The starting design is an antibody Fv modelled against the Tail Collar domain protein from Pseudomonadota. It sits across a helical patch and the neighbouring loops, making contact through heavy-chain CDR-H2 and CDR-H3 and light-chain CDR-L1 and CDR-L3. All structures and binding effects here are computed rather than measured, so they may be mistaken.

Target sequence: MDPILGMIALFSFPFQMEGWAPCDGRLLPIMQYQALYSLMGTTYGGDGQSTFGIPKMAAPAQGMSYQIALNGVYPQRA

Starting Fv: VH: QVQLQQSGPELVRPGVSVKISCKGSGYTFTKFAIHWVKQSHAESLEWIGVIFPLVGRTNYNQKFKDKATMTVDISSSTAYLELARLTSEDSAIYYCARSPLTRPPMDYWGQGTLVTVSS VL: DIVMTQTPKFLLVSAGDKVTITCKASQSISNYLTWYQQKPGQSPKLLIYYASKRHTGVPDRFTGSGYGTDFTFTISTVQAEDLAVYFCQQTSQYPYTFGGGTKVEIK

Backbone model:
């Protein structure tokens, strides 16, 4: 089951999944993640020329992680 | 067959605005970026900016930030470029082109729209 | 802004000749370099992306190479139909700047 691009989900483990990133506020390069950038822009930081940011979200319990899908099905409007 | 059909030539006076259209067909409009490019002469291409139709997010070349406004109408699969307060230096051919969201090259281009600003 | 310096500005060649065009970026753009062909009276047409990958339907005589700042585009045996202006473009960061173009004419 493919995620929707930019989906944020809570996982019951702390390690980073392939194709996901922890929601730790890091900056991502636009050239590698253009589709995600097209949805989020610089809402969560970055310079908007080469980088953009992802949300920073503290996990609700030790051993858990919020992660954002870096790849996936591009959303459509209803 | 992917097609980008642009509006026809514009002959306008200085100080006026013009709005160019670019209608996409043969593909899912919201799954591709639309770029605008200015060609002042045969050996001069300038990137104006990009618009991402799903959200309407834009990135402008700073040179064109106060000159150009990019918009889209998803329901008609049409992108627009508005050029404000035209001068003779704005006389050019303006192209729209699409690019995949997974890689940057502009793979299909419109036929171009000639804008002529009379003195 | 990343400046793309494209040379030469003009080439006059005979059919069957090898054409070589270079682009130099003012800073590293990795392999995010694209080559376009614009025939007289037409829109630009994508030839090569990621420095060396041929777009679908582009003949084998068109090749590209390079990484970082120095990039080369080659037509191995030029044909009369290759009369055009050729442009490079970097897509590593906004704004996506073009080279100054190379006009290729066939005598």
């Amino acid at each position: 089951m493919d995620p929707i691009l930019g989906m944020i989900a809570l996982f019951s483990f702390p390690f980073q999944m392939e194709g996901w990133a922890p929601c730790d506020g890091r900056l991502l390069p636009i050239m590698q993640y253009q589709a995600l950038y097209s949805l989020m822009g610089t809402t969560y930081g970055g310079d908007g020329q080469s980088t953009f940011g992802i949300p920073k979200m503290a996990a609700p319990a030790q051993g858990m992680s919020y992660q954002i899908a870096l790849n996936g099905v591009y959303p459509q409007r209803a | 067959q992917v097609q980008l059909q642009q509006s026809g030539p514009e002959l306008v006076r200085p100080g006026v605005s013009v709005k160019i259209s670019c209608k996409g067909s043969g593909y899912t409009f919201t799954k591709f970026a639309i770029h605008w490019v200015k060609q002042s002469h045969a050996e001069s291409l300038e990137w104006i900016g990009v618009i991402f139709p799903l959200v309407g997010r834009t990135n402008y070349n700073q040179k064109f930030k106060d000159k150009a406004t990019m918009t889209v109408d998803i329901s008609s699969s049409t992108a627009y470029l508005e050029l404000a307060r035209l001068t003779s230096e704005d006389s050019a051919i303006y192209y729209c082109a699409r690019s995949p969201l997974t890689r940057p090259p502009m793979d299909y281009w419109g036929q171009g729209t000639l804008v002529t600003v009379s003195s | 802004d990343i400046v793309m310096t494209q040379t030469p500005k003009f080439l006059l060649v005979s059919a069957g000749d090898k054409v070589t065009i270079t682009c130099k970026a003012s800073q590293s753009i990795s392999n995010y370099l694209t080559w376009y062909q614009q025939k007289p009276g037409q829109s630009p047409k994508l030839l090569i992306y990621y420095a060396s990958k041929r777009h679908t339907g582009v003949p084998d005589r068109f090749t590209g190479s390079g990484y970082g700042t120095d990039f080369t585009f080659t037509i191995s045996t030029v044909q009369a139909e290759d009369l055009a202006v050729y442009f490079c473009q970097q897509t590593s960061q906004y704004p996506y700047t073009f080279g100054g173009g190379t006009k290729v004419e066939i005598k």

Numbering runs sequentially along each chain, without an antibody numbering scheme. Heavy-chain F52, V55, R57 and N59 gather around target Y37, S38 and L39, while heavy-chain L54 lies along target Y74 to R77. Heavy-chain P100 and L101 meet target Q34. Light-chain Y32 rests against target M31, and light-chain Q93 and Y94 reach the target loop at Q49 and S50. Each variant is compared with the best design so far, which I call the reference, beginning with this one.

Now, when it comes to heavy-chain L101F, predicted binding stays about where it was. The leucine touches target A35 and Y74 and hydrogen bonds through its backbone to target Q34. Phenylalanine keeps A35 and Y74 and spreads onto Q34 and S38, but loses that bond. Heavy-chain R57 picks up target Y37, while heavy-chain F52 and P100 let go of target Q34. The site seems to accept a larger hydrophobe, with gains and losses cancelling, and leucine stays.

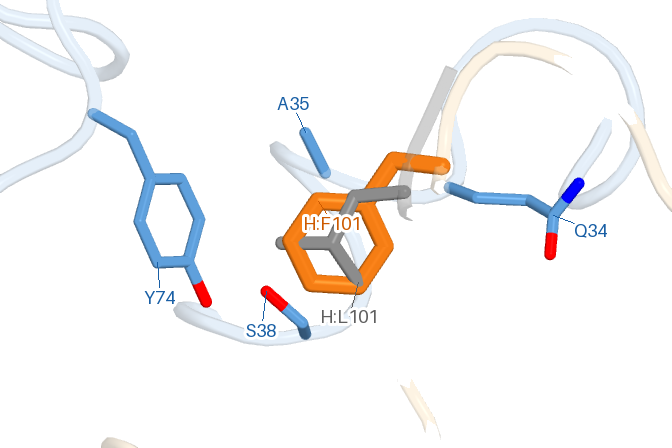
Heavy-chain L101F beside target Q34, A35, S38 and Y74, with the old side chain in gray, the new one in orange and target residues in blue. These views use one predicted model apiece and draw its polar contacts as dashes; only those that persist from model to model count as bonds in the text.

The heavy-chain R57M variant is predicted to bind the target far worse. The arginine hydrogen bonds to the backbone of target S38 and L39 and lies against S38, M40 and G41. Methionine is long and flexible but cannot donate those bonds. That may matter here, although the variant has no reliable modelled pose in which to check it.

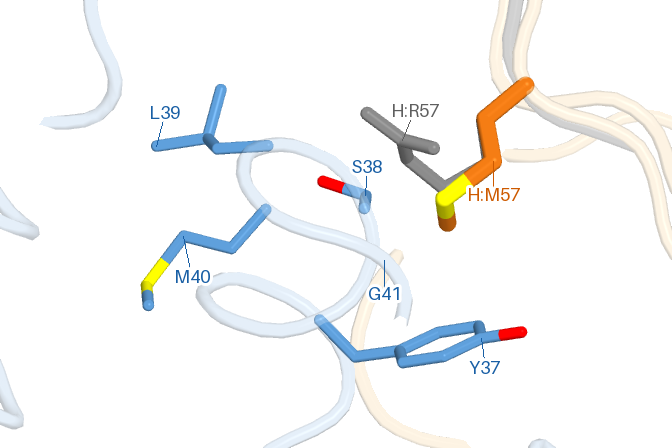
Heavy-chain R57M laid onto the earlier design's pose, near target Y37 to G41.

Heavy-chain P100I leaves the predicted hold on the target much looser than the reference's. The proline's only contact is a backbone hydrogen bond to target Q34, and with isoleucine the model cannot place the Fv with confidence. Since proline restricts the backbone, my inference is that it helps shape CDR-H3 for this surface.

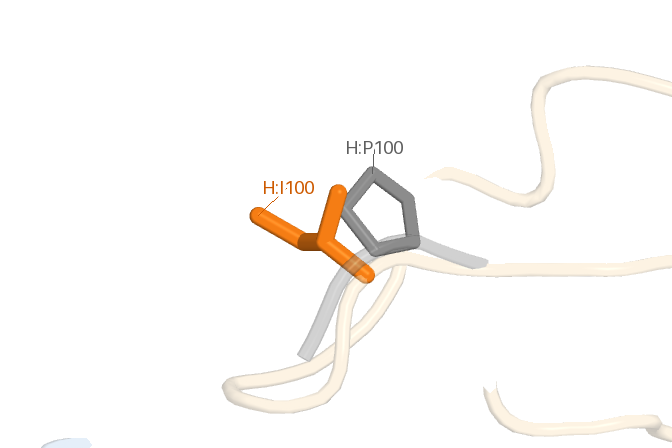
Heavy-chain P100I laid onto the earlier design's pose, with no target residue close enough to draw.

With the reference as the baseline, heavy-chain R57K sharply lowers predicted affinity. Lysine keeps the positive charge but lacks the broad guanidinium group with which arginine reaches the backbone of target S38 and L39. Again no dependable pose emerges. Charge alone is evidently not enough in this background, and arginine stays.

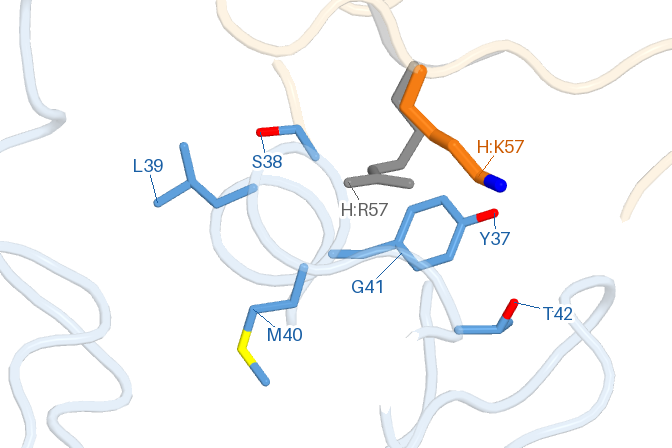
Heavy-chain R57K laid onto the earlier design's pose, near target Y37 to T42.

Set heavy-chain N59M against the reference, and the computed outcome is flat for binding. The asparagine hydrogen bonds to target Y37 and the backbone of target G48, whereas methionine only grazes Y37, G48 and Q49. Those bonds may be worth little overall, as can happen when water serves equally well as a partner. The substitution is not kept.

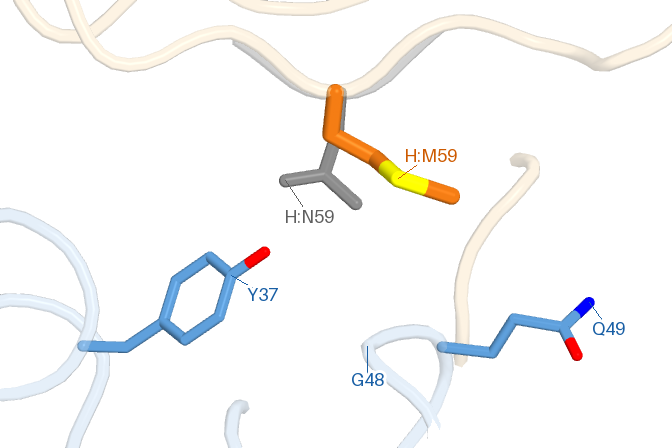
Heavy-chain N59M beside target Y37, G48 and Q49.

Here's what heavy-chain L101N does to this binder: it lowers predicted affinity a great deal. Asparagine is close to leucine in size but puts a polar amide where leucine meets target A35 and Y74, and the resulting pose is too uncertain to read. Given that phenylalanine is tolerated, the requirement here is probably a nonpolar side chain more than an exact shape.

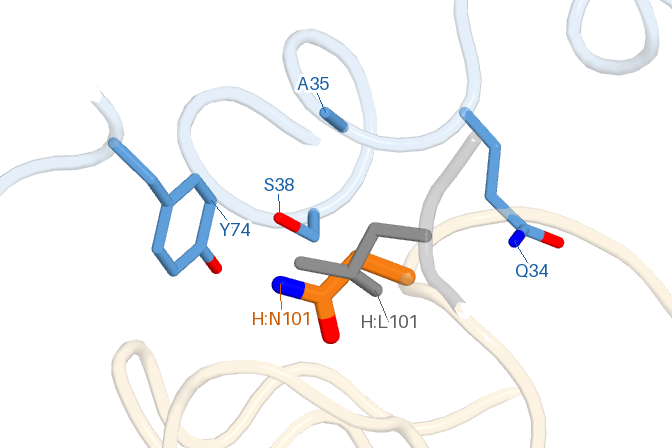
Heavy-chain L101N laid onto the earlier design's pose, near target Q34, A35, S38 and Y74.

As for heavy-chain V55T, predicted binding gets better. Valine simply leans on target L39. Threonine has nearly the same branched shape and keeps that contact, while adding a hydrogen bond to the backbone of target S38. New bonds also appear from heavy-chain R57 to target T43 and from the light-chain Y94 backbone to target Q49. The likely benefit is a polar partner for the target backbone at no cost in fit. This variant becomes the reference.

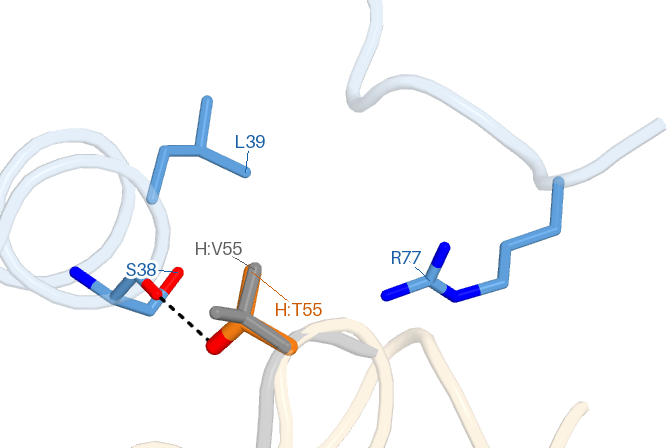
Heavy-chain V55T beside target S38, L39 and R77.

The heavy-chain L54S variant is expected to bind worse. Leucine covers target Y74, P75, Q76 and R77. Serine keeps the backbone hydrogen bond to R77 and adds a bond to Y74, but its packing shrinks to Y74 alone. Elsewhere, heavy-chain R57 loses its bond to target T43, and backbone bonds go from heavy-chain L101 to target Q34 and light-chain Y94 to target Q49. The new bond apparently cannot repay the lost coverage, so leucine stays.

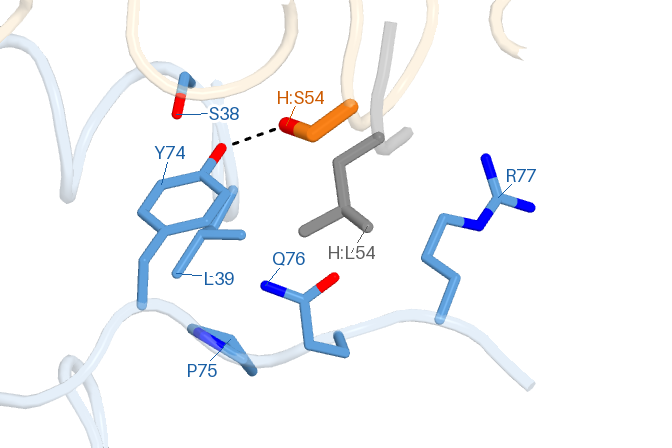
Heavy-chain L54S beside target S38, L39 and Y74 to R77.

Light-chain Y96F tightens the modelled hold on the target relative to the reference. The tyrosine only brushes target Q34. Without the hydroxyl, the ring settles against target M31, and light-chain Y94 gains contact with that methionine too. Methionine pairs well with aromatic rings, so a more snug, nonpolar surround for M31 is a plausible explanation. F96 joins heavy-chain T55 in the reference.

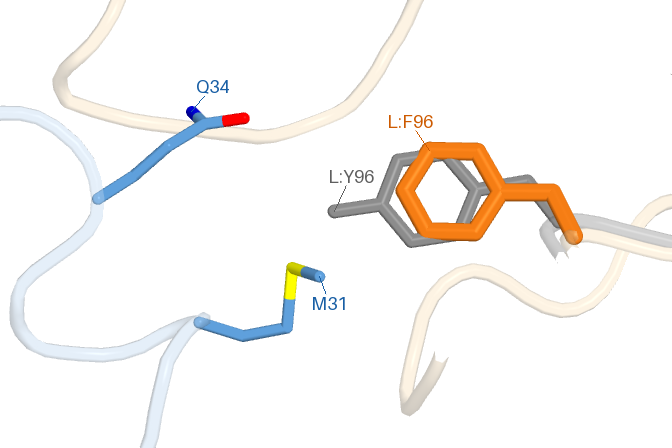
Light-chain Y96F beside target M31 and Q34.

Taking the reference as the baseline, light-chain Y94N cuts predicted affinity heavily. The tyrosine spans target I30, M31, Y37 and Q49, and its backbone hydrogen bonds to Q49. Asparagine is left with just a bond to Q49. The heavy chain's contacts shift as well: among other changes, N59 loses its bond to target Y37, while T58 gains one through its backbone and R57 bonds to the backbone of target M40. These do not appear to make up for the missing ring, and tyrosine stays.

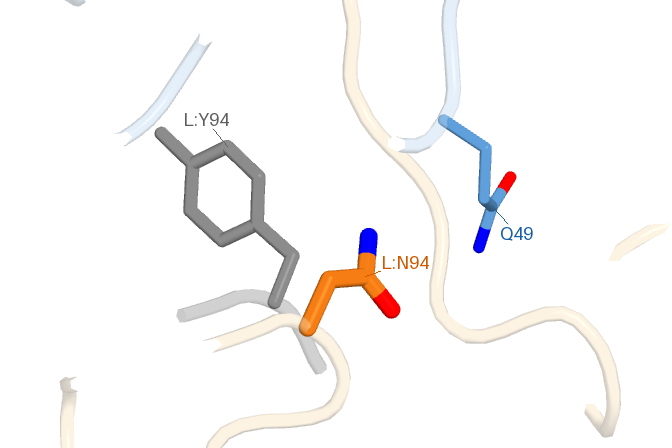
Light-chain Y94N near target Q49, with the old binder laid onto the new pose.

Computed against the reference, heavy-chain T102S comes out about even for binding. Neither threonine nor serine makes a lasting contact with the target, so removing the methyl group has little to act on. Threonine is retained.

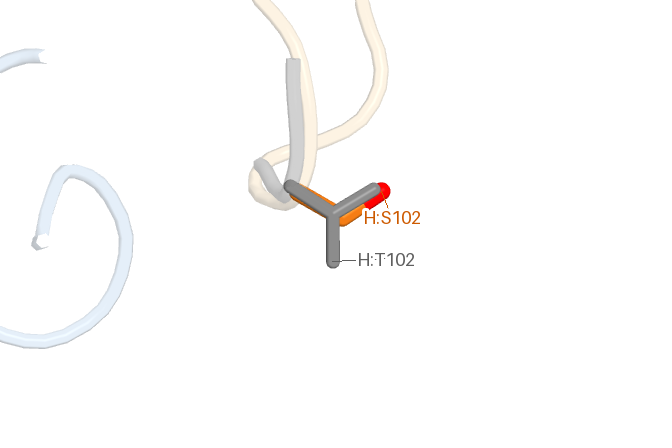
Heavy-chain T102S, with no target residue close enough to draw.

Here's what heavy-chain R57F does: it leaves predicted affinity essentially unchanged. In this reference, the arginine hydrogen bonds to target T43 and the L39 backbone and lies along L39, M40 and G41. Phenylalanine keeps only the packing against L39 and M40, and light-chain Y94 loses a backbone bond to target Q49. So arginine's charge and bonds are dispensable here, despite the methionine and lysine results. The ring may compensate, or the reference, now carrying heavy-chain T55 and light-chain F96, may be more forgiving. Arginine is kept.

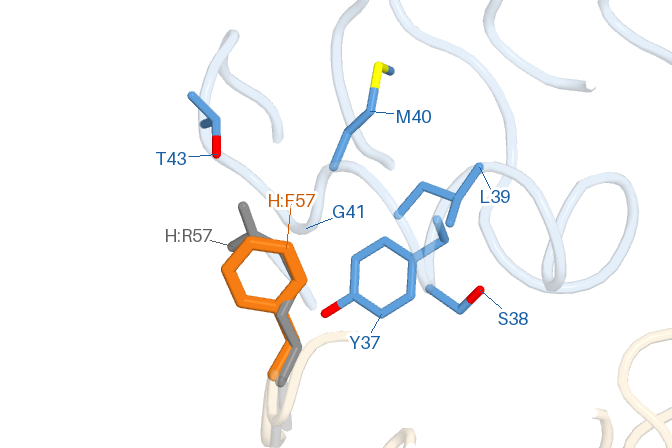
Heavy-chain R57F beside target Y37 to G41 and T43.

When it comes to heavy-chain S99Q, predicted binding improves. Serine has no steady contact with the target, while the longer glutamine reaches target Q34 and hydrogen bonds to it. Heavy-chain F52 gives up its contact with that residue. Amides can both donate and accept hydrogen bonds, so the gain probably comes from giving Q34 a well-matched partner within reach. Q99 is carried into the reference.

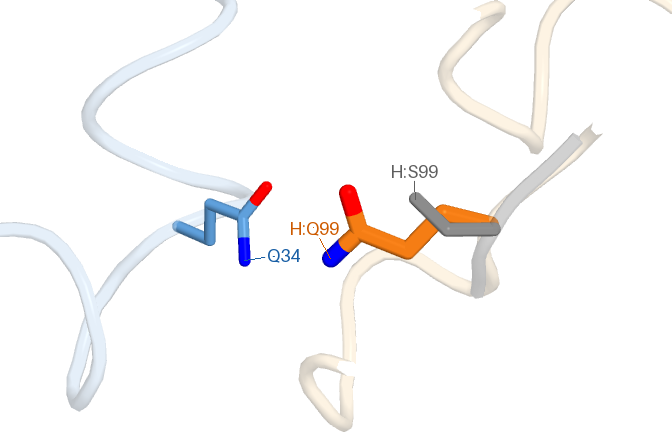
Heavy-chain S99Q beside target Q34.

The light-chain Y94I variant binds far worse in the prediction. Isoleucine preserves the backbone hydrogen bonds to target Q49 and rests against that residue, but loses the tyrosine's contacts with target I30, M31 and Y37. Heavy-chain N59 gains packing against Y37 without rescuing the result. Read alongside asparagine, this suggests that the position needs the reach and flat face of a large ring, which neither a small amide nor a branched hydrophobe supplies.

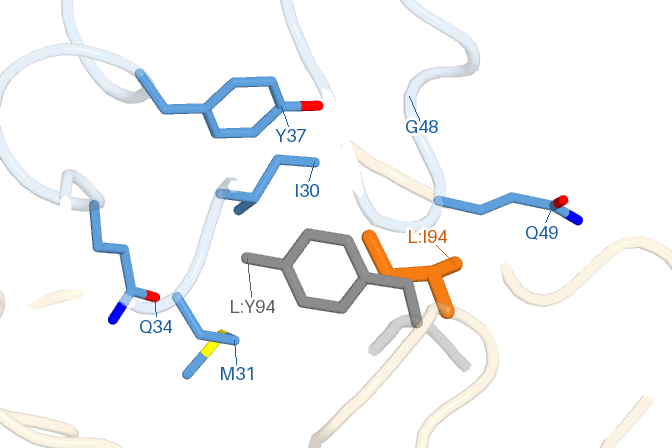
Light-chain Y94I beside target I30, M31, Q34, Y37, G48 and Q49.

Heavy-chain R57L leaves the predicted hold about as it is in the reference. Leucine gives up arginine's hydrogen bonds to target L39 and T43 and sits against target Y37, S38 and G41. Like phenylalanine, it suggests that nonpolar contact can suffice in the improved background. The contacts do not explain why methionine fares so badly in the starting design, since both side chain and background differ. The reference keeps arginine.

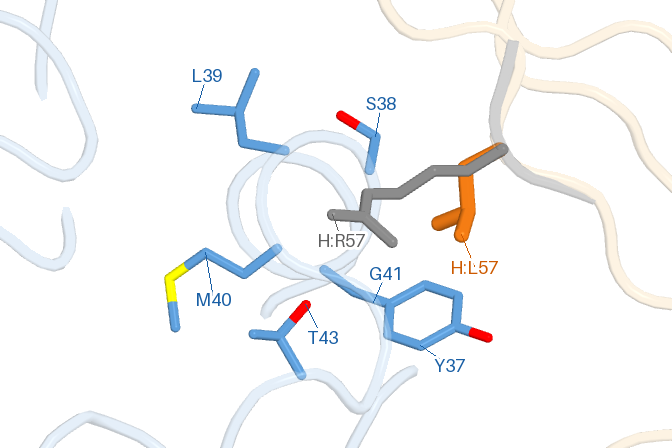
Heavy-chain R57L beside target Y37 to G41 and T43.

Relative to the reference, light-chain S92F keeps predicted affinity at baseline. Serine hardly reaches target M31, and the much larger phenylalanine does no more than skim it. Extra bulk near the methionine seems to add nothing unless it makes real contact, so serine stays.

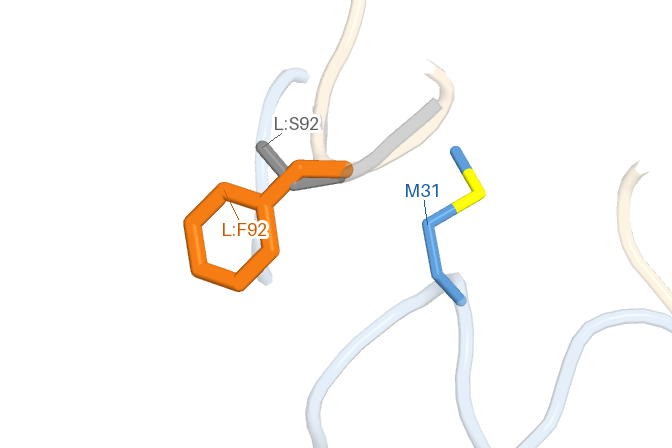
Light-chain S92F beside target M31.

The best design overall carries heavy-chain V55T and S99Q with light-chain Y96F. It is predicted to bind far better than the starting Fv, and its interface is modelled with confidence.

Final Fv: VH: QVQLQQSGPELVRPGVSVKISCKGSGYTFTKFAIHWVKQSHAESLEWIGVIFPLTGRTNYNQKFKDKATMTVDISSSTAYLELARLTSEDSAIYYCARQPLTRPPMDYWGQGTLVTVSS VL: DIVMTQTPKFLLVSAGDKVTITCKASQSISNYLTWYQQKPGQSPKLLIYYASKRHTGVPDRFTGSGYGTDFTFTISTVQAEDLAVYFCQQTSQYPFTFGGGTKVEIK

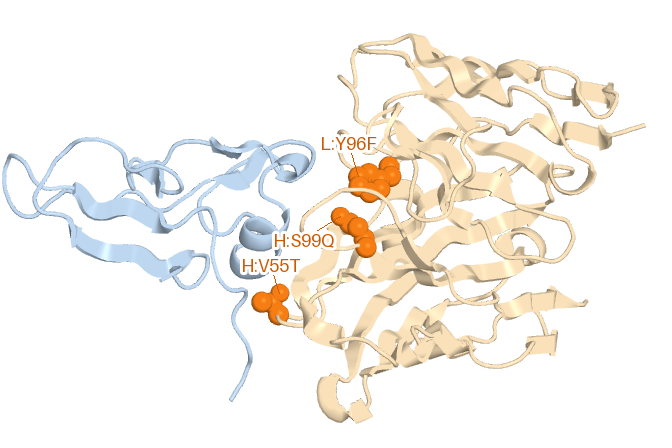
The whole final complex, with the target in pale blue, the binder in pale orange and the side chains that differ from the start as orange spheres.

For this target, the predictions favor nonpolar coverage combined with well-placed hydrogen bonds. On the light chain, they favor tyrosine at 94 across target I30, M31 and Y37, and phenylalanine at 96 against target M31. On the heavy chain, they favor leucine at 54 along target Y74 to R77, leucine or phenylalanine at 101 against target A35 and Y74, and proline at 100. The polar groups that help are heavy-chain T55, facing the target S38 backbone, and heavy-chain Q99, facing target Q34.

Arginine is the best-supported choice at heavy-chain 57: phenylalanine and leucine match it in the improved designs, while methionine and lysine fall far short in the starting one. The substitutions tried at heavy-chain 59 and 102 and light-chain 92 make little predicted difference. What the predictions warn against is shrinking light-chain Y94, replacing heavy-chain P100 with isoleucine, or trading heavy-chain L54 or L101 for a small polar residue, even when a new hydrogen bond comes with the trade.